Target, the ethyl tert-butyl ether degradation protein EthD: MYRLTVLYPPPVDPDHFRTYYEEKHLPLARRLPNLRAMTYSLAVTGLARESPYFAIWAADFESAEVMQEALDSAVGRQLTADVPNYATGGALILHYPLHND

Starting antibody, numbered sequentially along each chain: VH: DVQLQESGPSLVKPSQTLSLTCSVTGDTSDIYYWSWIRKFPGNRLEYMGFVTKSGFPLYNPSLKSRISITRDTSKNQYYLDLNSVTTEDTATYYCANGQLDYWGQGTLVTVSA VL: DIVLTQSPATLSVTPGNSVSLSCRASQSVFPVLHWYQQKSHESPRLLIKYADERVSGIPSRFSGSGSGTDFTLSINSVETEDFGMYFCQQGFYPPFTFGGGTKLEIK

Predicted starting complex, target first:
Amino acid sequence: MYRLTVLYPPPVDPDHFRTYYEEKHLPLARRLPNLRAMTYSLAVTGLARESPYFAIWAADFESAEVMQEALDSAVGRQLTADVPNYATGGALILHYPLHND
Amino acid sequence: DVQLQESGPSLVKPSQTLSLTCSVTGDTSDIYYWSWIRKFPGNRLEYMGFVTKSGFPLYNPSLKSRISITRDTSKNQYYLDLNSVTTEDTATYYCANGQLDYWGQGTLVTVSA
Amino acid sequence: DIVLTQSPATLSVTPGNSVSLSCRASQSVFPVLHWYQQKSHESPRLLIKYADERVSGIPSRFSGSGSGTDFTLSINSVETEDFGMYFCQQGFYPPFTFGGGTKLEIK
């Protein structure tokens, strides 16, 4: 399994982020081709310090190649283009293999 | 369709505050923030910042504490204040929606003694 | 800040010939790169959004390509009305940034 993760620093308008994300962005994200799992939270809390992130999203794919094909798709391009409509604090985008233990 | 129109003074003296108004008409239901952009002599564009409909601003760090972008939703107007201007602030000022696909006509502001 | 470097700064072309304008980003902006034309005394006009999507009403001789950090605006068979300034703009990381522009002029 291969994971794509987005970490969102605090936006300037948190209420807009929550509303837009759930009503507009996530429905589009669920249409990514070959998506194996998708999770998110809008309630990210730091354990010992204030979290530098407001929100987190993660999606799992069979492989790095499958993830890249999804990002290059029409839906993937629309999804990337949509981020500035709500993520005024930016977005840190990470991807990595998952190992089972 | 959305239409934007800048208004304000064309001449401002150094050290004063430059104040501009953007008046907006049309369907704004899919527009979430409103931007100010300026074009210097020599054709360089600078994104100055935006304000959301809820009144939260984000500013270009290069303008730091000199800039204020605000709004009046009852008038459908968006405002730019730029403090302590110098001749280097001489530019054509534009308002635009957040995606920059709707632009005002622009207003030239000259900062001169 | 995301720096967009446009090259060349000036491009001289005979009408009828084809040209390519370059925009390079200091880090990936994915496909969220837009191209504008600005003629003297006019507001910027959006030509291409999201690297390769031509805006309705823009002539088909304009096309865009690229992703990540390297982007190109192509104009096939330049017409006299195409002369002016061309700017790229990244739309992924607020506050957004513009390239320094390419002036397209008659040779």
């Amino acid at each position: 399994m291969y994971r794509l993760t987005v970490l969102y620093p605090p936006p300037v308008d948190p209420d807009h982020f929550r509303t837009y994300y759930e009503e507009k962005h996530l429905p589009l994200a669920r249409r990514l081709p070959n998506l194996r799992a998708m999770t998110y939270s809008l309630a990210v809390t730091g354990l010992a310090r204030e979290s530098p992130y407001f929100a987190i999203w993660a999606a799992d794919f069979e492989s790095a190649e499958v993830m890249q094909e999804a990002l290059d798709s029409a839906v993937g391009r629309q999804l990337t283009a949509d981020v500035p409509n709500y993520a005024t604090g930016g977005a840190l985008i990470l991807h990595y293999p998952l190992h089972n233990d | 369709d959305v239409q934007l129109q800048e208004s304000g003074p064309s001449l401002v003296k150094p050290s004063q505050t430059l104040s501009l108004t953007c008046s907006v008409t049309g369907d704004t239901s899919d527009i979430y923030y409103w931007s100010w952009i300026r074009k210097f002599p020599g054709n360089r564009l600078e994104y100055m910042g935006f304000v959301t409909k809820s009144g939260f601003p984000l500013y270009n760090p290069s303008l730091k504490s000199r800039i204020s972008i605000t709004r009046d939703t009852s008038k459908n107007q968006y405002y730019l204040d730029l403090n302590s201007v110098t001749t280097e602030d001489t530019a054509t000022y534009y308002c635009a929606n957040g995606q920059l696909d709707y632009w005002g006509q622009g207003t030239l502001v000259t900062v001169s003694a | 800040d995301i720096v967009l470097t446009q090259s060349p700064a000036t491009l001289s072309v005979t009408p009828g010939n084809s040209v390519s304008l370059s925009c390079r980003a200091s880090q990936s902006v994915f496909p969220v790169l837009h191209w504008y034309q600005q003629k003297s005394h006019e507001s910027p006009r959006l030509l291409i959004k999201y690297a390769d999507e031509r805006v309705s009403g823009i002539p088909s001789r304009f096309s865009g390509s690229g992703s990540g950090t390297d982007f190109t605006l192509s104009i096939n068979s330049v017409e006299t009305e195409d002369f002016g300034m061309y700017f790229c703009q990244q739309g992924f990381y607020p506050p957004f940034t513009f390239g320094g522009g390419t002036k397209l002029e008659i040779k």

All structures and outcomes here are model predictions, and none has been measured.

## Mutant 1

VL Tyr50 to Phe is predicted to be harmless. Either ring rests on target Ala81, so the hydroxyl appears dispensable. With no gain, the starting design remains the baseline.

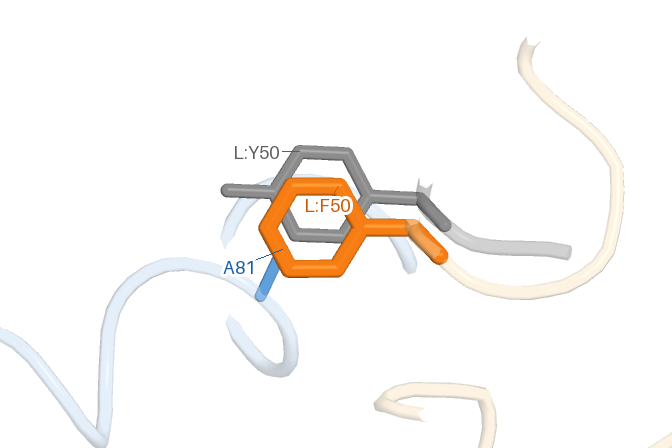
VL Tyr50 to Phe beside Ala81, with the old side chain gray, the new one orange and the target blue. The close-ups each come from a single predicted structure, whose polar contacts are dashed; the text follows the consensus of the predictions, so the two can differ.

## Mutant 2

With VH Tyr32 to Arg and VH Phe50 to Tyr, predicted affinity falls sharply. Originally, Tyr32 packs against target His16 and Tyr20, and Phe50 against target Val12 and Thr88. The mutant cannot be placed reliably, leaving it unclear whether the charge or the added hydroxyl is responsible.

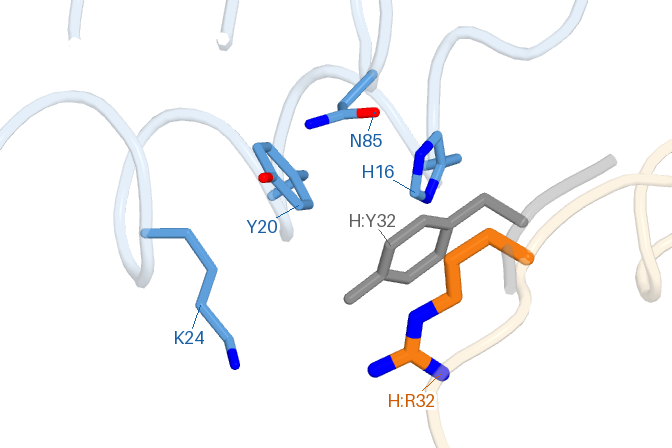
VH Tyr32 to Arg, laid onto the earlier pose, near target His16, Tyr20, Lys24 and Asn85.

## Mutant 3

VH Phe56 to Ala with VH Gly98 to Asn gives a better predicted binder. In CDR-H2, Ala56 keeps the ring's contact with target Val12 but loses Asp13. In CDR-H3, Asn98 grazes target Asn85, where glycine had no lasting contact. These small shifts do not explain the gain. Both mutations enter the baseline.

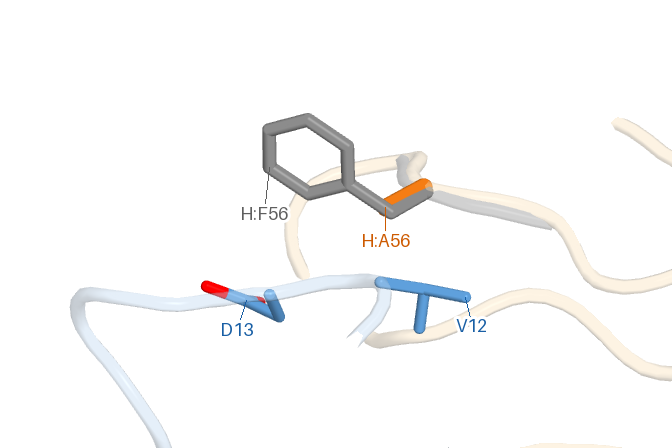
VH Phe56 to Ala beside target Val12 and Asp13.

## Mutant 4

VL Pro94 to Val leaves predicted affinity about level. Proline lies against target Thr88, whereas valine only brushes Pro84. VL Val32 picks up target Ala81 while VL Pro31 loses Thr80, perhaps an even trade. The baseline stands.

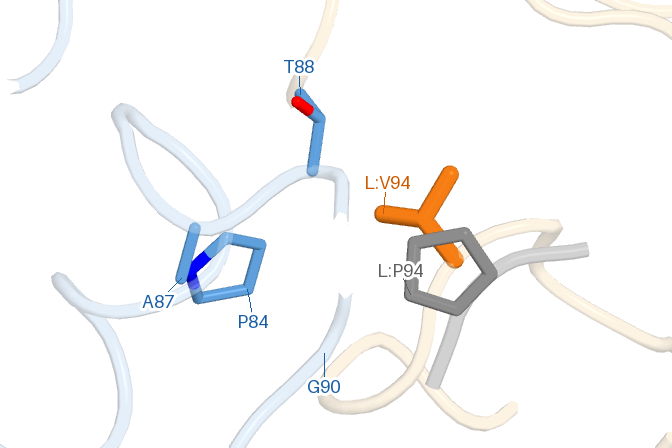
VL Pro94 to Val near target Pro84, Ala87 and Thr88.

## Mutant 5

The modelled interaction gets much weaker with VL Phe30 to Ser and VL Tyr93 to Asp. Phe30 covers target Thr80 and Ile93, and Tyr93 skims Ala91. Neither replacement holds a contact, and VL Phe92 loses target Val83. Lost hydrophobic packing is a likely cause, though the two effects cannot be separated.

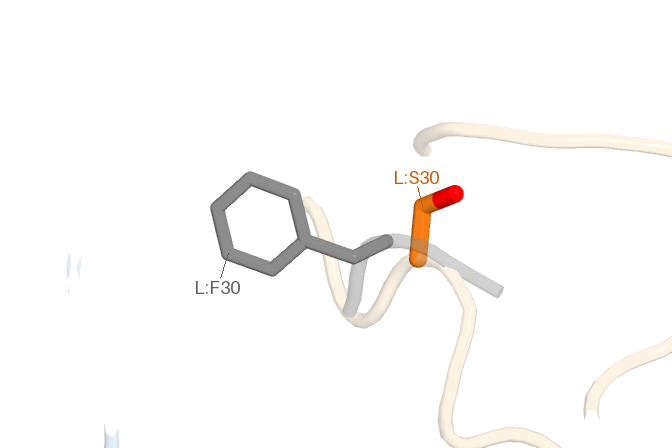
VL Phe30 to Ser, with the old binder laid onto the new pose and no target residue close enough to draw.

## Mutant 6

VH Tyr32 to Thr plus VH Gln99 to Leu is predicted to be harmful. The short threonine hardly reaches target His16 and gives up Tyr20. Leucine loses glutamine's light touch on target Asn85 and cannot hydrogen-bond through its side chain. Either loss could matter.

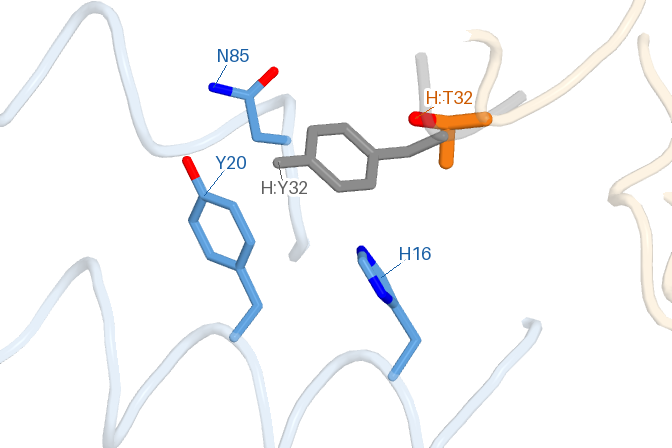
VH Tyr32 to Thr near target His16, Tyr20 and Asn85.

## Mutant 7

Combining VL Tyr50 to Trp with VL Pro94 to Glu makes a far poorer predicted binder. In the baseline, Tyr50 packs on target Ala81 and makes a backbone hydrogen bond with Arg77, while Pro94 meets Thr88. No dependable pose emerges for the mutant, so crowding by tryptophan or an unpaired glutamate charge are only guesses.

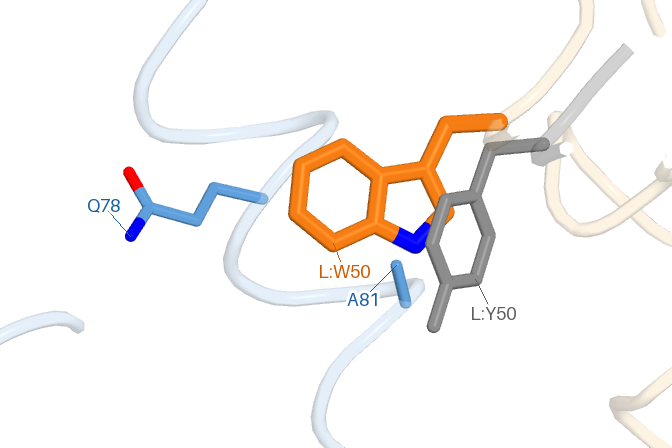
VL Tyr50 to Trp near target Gln78 and Ala81.

## Mutant 8

Predicted affinity is lower with VH Tyr33 to Ile. This CDR-H1 tyrosine lightly touches target Pro84 and Thr88, and isoleucine keeps only the former. Such faint contacts explain little, but the ring's reach or its hydroxyl may matter.

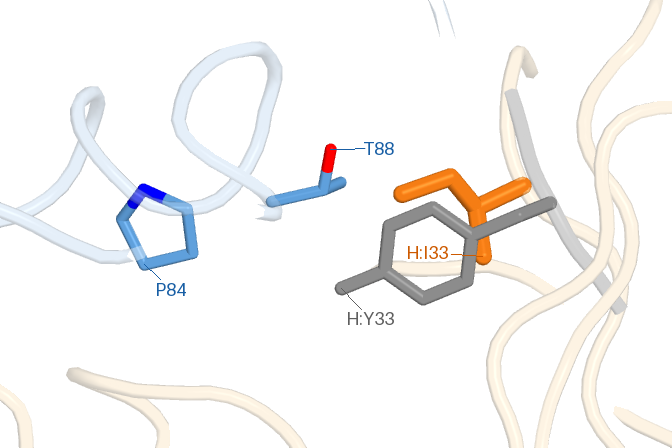
VH Tyr33 to Ile beside target Pro84 and Thr88.

## Mutant 9

Together, VH Tyr32 to Ile and VL Tyr50 to Phe are predicted to be harmless. Ile32 keeps target His16 and exchanges Tyr20 for Asn85, suggesting that a bulky aliphatic group can replace the ring. Phe50 preserves the contacts with target Arg77 and Ala81, although VL Pro31 loses Thr80. Neither mutation is kept.

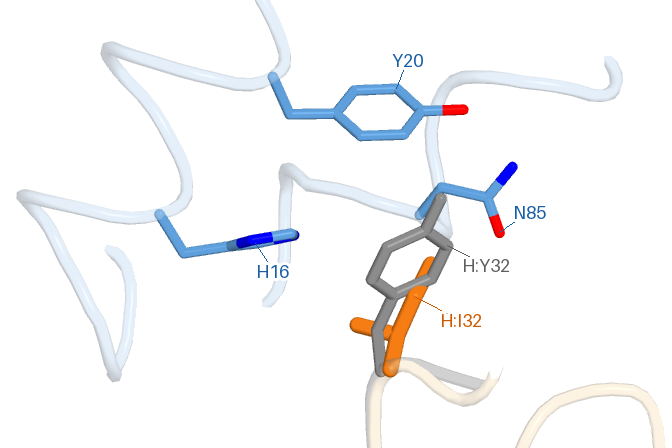
VH Tyr32 to Ile near target His16, Tyr20 and Asn85.

## Mutant 10

VH Asn98 to Arg with VL Pro94 to Ser barely changes predicted affinity. The longer arginine packs on target Pro84 and hydrogen-bonds to its backbone, and VH Tyr33 gains a bond to the Asn85 backbone. However, Ser94 loses target Thr88 and VH Phe50 loses Val12. Gains and losses may cancel, and the baseline is unchanged.

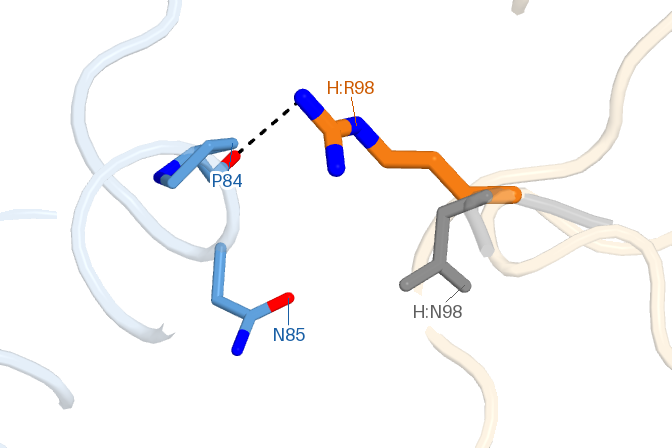
VH Asn98 to Arg beside target Pro84 and Asn85.

## Mutant 11

Predicted affinity drops steeply with VH Thr52 to His and VL Phe92 to Leu. Histidine abandons threonine's hydrogen bond to target Asp13, instead meeting His16, Asn85 and Thr88 and bonding to the Asn85 backbone. Leu92 packs only on target Thr80, where phenylalanine spanned Val83, Pro84 and Ile93. VL Phe30 also loses Thr80 and Ile93. The new contacts apparently cannot make up for these losses.

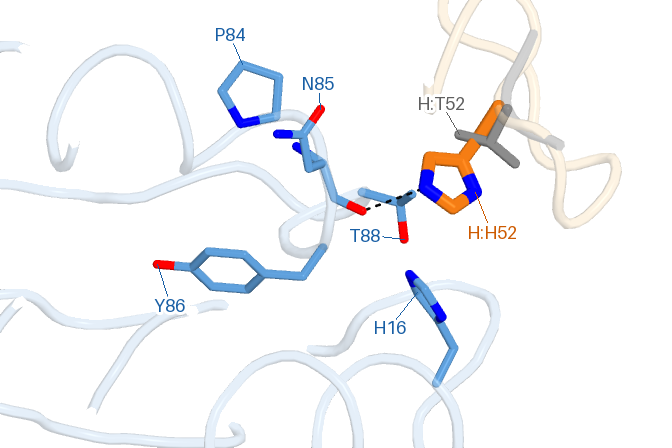
VH Thr52 to His, with the old binder laid onto the new pose, near target His16, Asn85 and Thr88.

## Mutant 12

VL Gly91 to Ser is a poorer predicted binder. Both residues just graze target Pro84, so contacts offer no explanation. CDR-L3 may need glycine's small size or backbone freedom here.

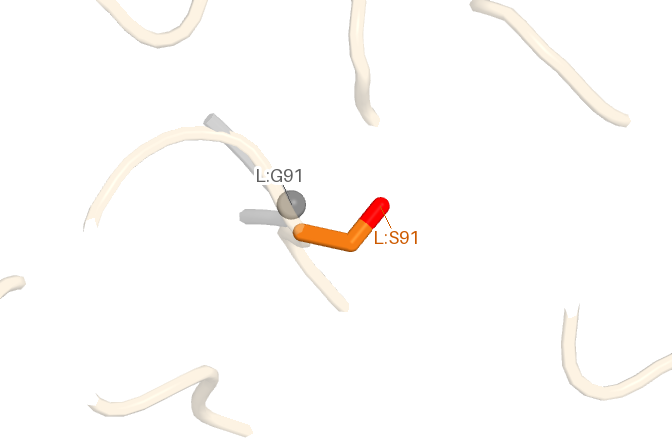
VL Gly91 to Ser, with no target residue close enough to draw.

## Mutant 13

VH Phe50 to Trp with VH Ser54 to Asp is predicted to be very harmful. In the baseline, Phe50 sits against target Val12 and Thr88, and Ser54 hydrogen-bonds to Asp13. The mutant's pose is uncertain, but aspartate could repel target Asp13, and tryptophan could be too large.

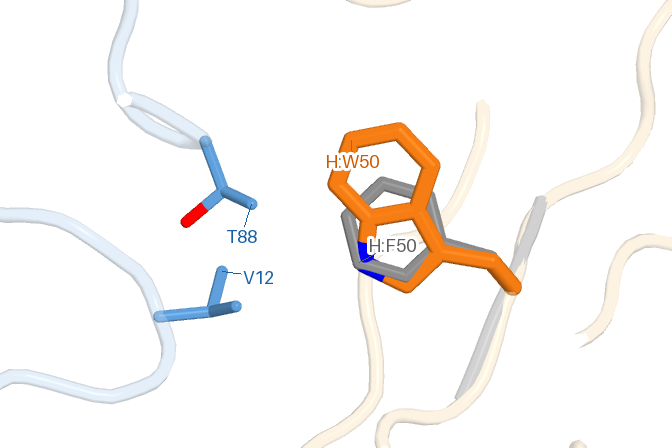
VH Phe50 to Trp, laid onto the earlier pose, beside target Val12 and Thr88.

## Mutant 14

With VL Pro31 to Phe, predicted affinity rises sharply. Proline reaches only target Thr80, while this CDR-L1 ring spreads over Arg77, Thr80 and Ala81. VH Leu58 also gains target Thr88. The broad ring probably helps by burying more of the helix surface. This mutant becomes the baseline.

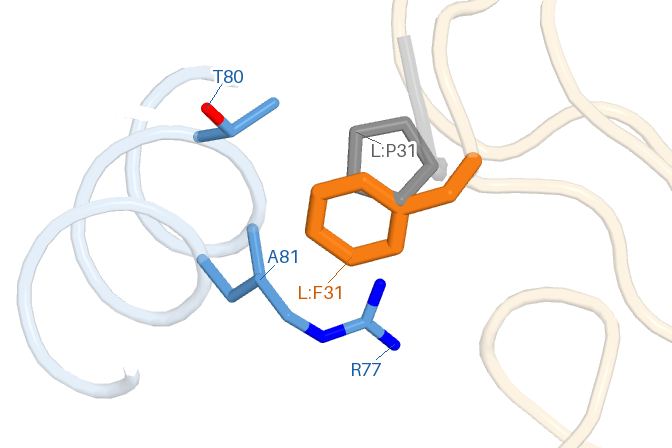
VL Pro31 to Phe against target Arg77, Thr80 and Ala81.

## Mutant 15

VH Thr52 to Asn and VL Phe92 to Leu make the modelled interaction far weaker. Asn52 retains the hydrogen bond to target Asp13, but Leu92 keeps only Val83, losing Thr80 and Pro84. Leu92 is shared with mutant 11, which points toward the missing ring, although it is never tested alone.

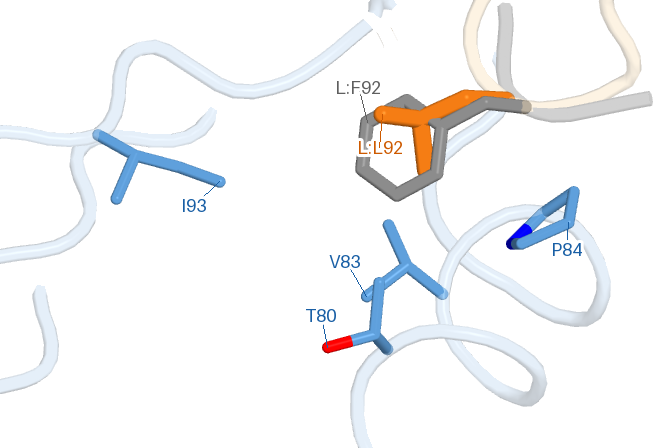
VL Phe92 to Leu near target Thr80, Val83, Pro84 and Ile93.

## Mutant 16

The pairing of VH Thr52 to Ser and VL Pro94 to Tyr is predicted to be helpful. Serine keeps the hydrogen bond to target Asp13. Tyr94 retains target Thr88 and adds both packing and a backbone hydrogen bond at Pro84. VH Tyr33 now packs on and bonds to target His16, while VH Leu58 loses Thr88 and VL Phe96 loses Pro84. Tyrosine's reach and hydroxyl plausibly contribute, but serine may too. Both join the baseline.

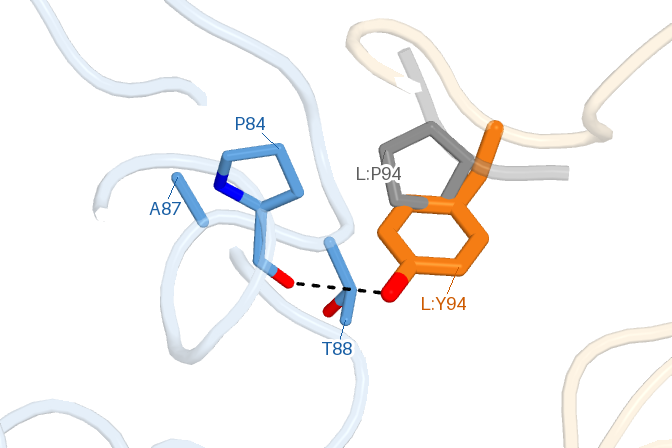
VL Pro94 to Tyr beside target Pro84, Ala87 and Thr88.

## Mutant 17

Predicted affinity is much lower with VH Tyr33 to Glu and VH Asn98 to Tyr. Tyr33 packs on target His16, Asn85 and Thr88 and hydrogen-bonds to His16 and the Asn85 backbone; glutamate merely brushes His16. Tyr98, replacing a light contact with target Asn85, bonds to the Pro84 backbone, but VL Tyr94 loses its own bond there. VH Leu58 regains target Thr88, while VH Tyr32 loses His16 and Tyr20. Together with mutant 8, this suggests that Tyr33 is hard to replace.

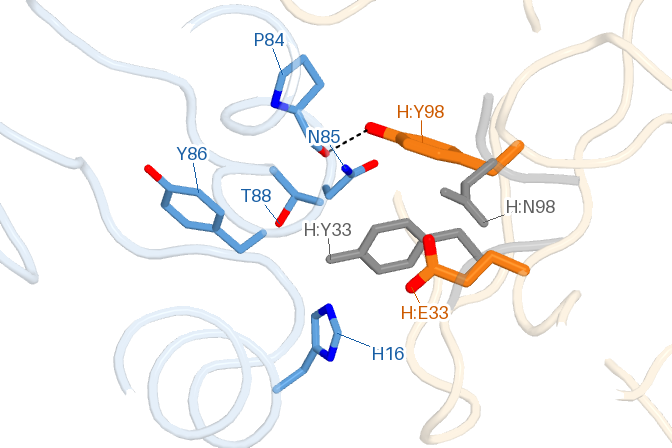
VH Tyr33 to Glu and VH Asn98 to Tyr near target His16, Pro84, Asn85 and Thr88.

## The best design

Mutant 16 is the best overall, a far better predicted binder than the start, with a confidently modelled interface. It carries VH Thr52 to Ser, Phe56 to Ala and Gly98 to Asn, plus VL Pro31 to Phe and Pro94 to Tyr.

Its sequence: VH: DVQLQESGPSLVKPSQTLSLTCSVTGDTSDIYYWSWIRKFPGNRLEYMGFVSKSGAPLYNPSLKSRISITRDTSKNQYYLDLNSVTTEDTATYYCANNQLDYWGQGTLVTVSA VL: DIVLTQSPATLSVTPGNSVSLSCRASQSVFFVLHWYQQKSHESPRLLIKYADERVSGIPSRFSGSGSGTDFTLSINSVETEDFGMYFCQQGFYYPFTFGGGTKLEIK

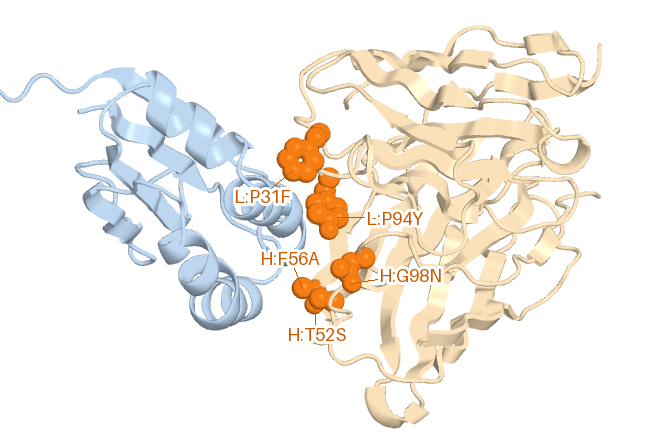
The final complex, with the target pale blue, the binder pale orange and side chains changed from the start as orange spheres.

## What EthD wants from a binder

The predictions favor aromatic cover over the target surface from Arg77 to Thr88, extending to Ile93. VL Phe30, Phe31, Phe92 and Tyr94 supply it, with Phe31 the clearest single gain. Nearby, VL Asp52 forms a salt bridge with target Arg77, and VL position 50 accepts Tyr or Phe against Ala81.

On VH, they favor Tyr33 bridging target His16 and Asn85, Tyr or Ile at position 32, and Phe50 against target Val12 and Thr88. Small hydroxyl side chains at VH 52 and 54 suit target Asp13, and VH 56 needs no ring.

They argue against replacing VH Tyr33 or VL Gly91. With less certainty, since these mutations come in pairs, they also disfavor shrinking VL Phe30 or Phe92, tryptophan at position 50 of either chain, arginine at VH 32, and acidic residues at VH 54 or VL 93 and 94.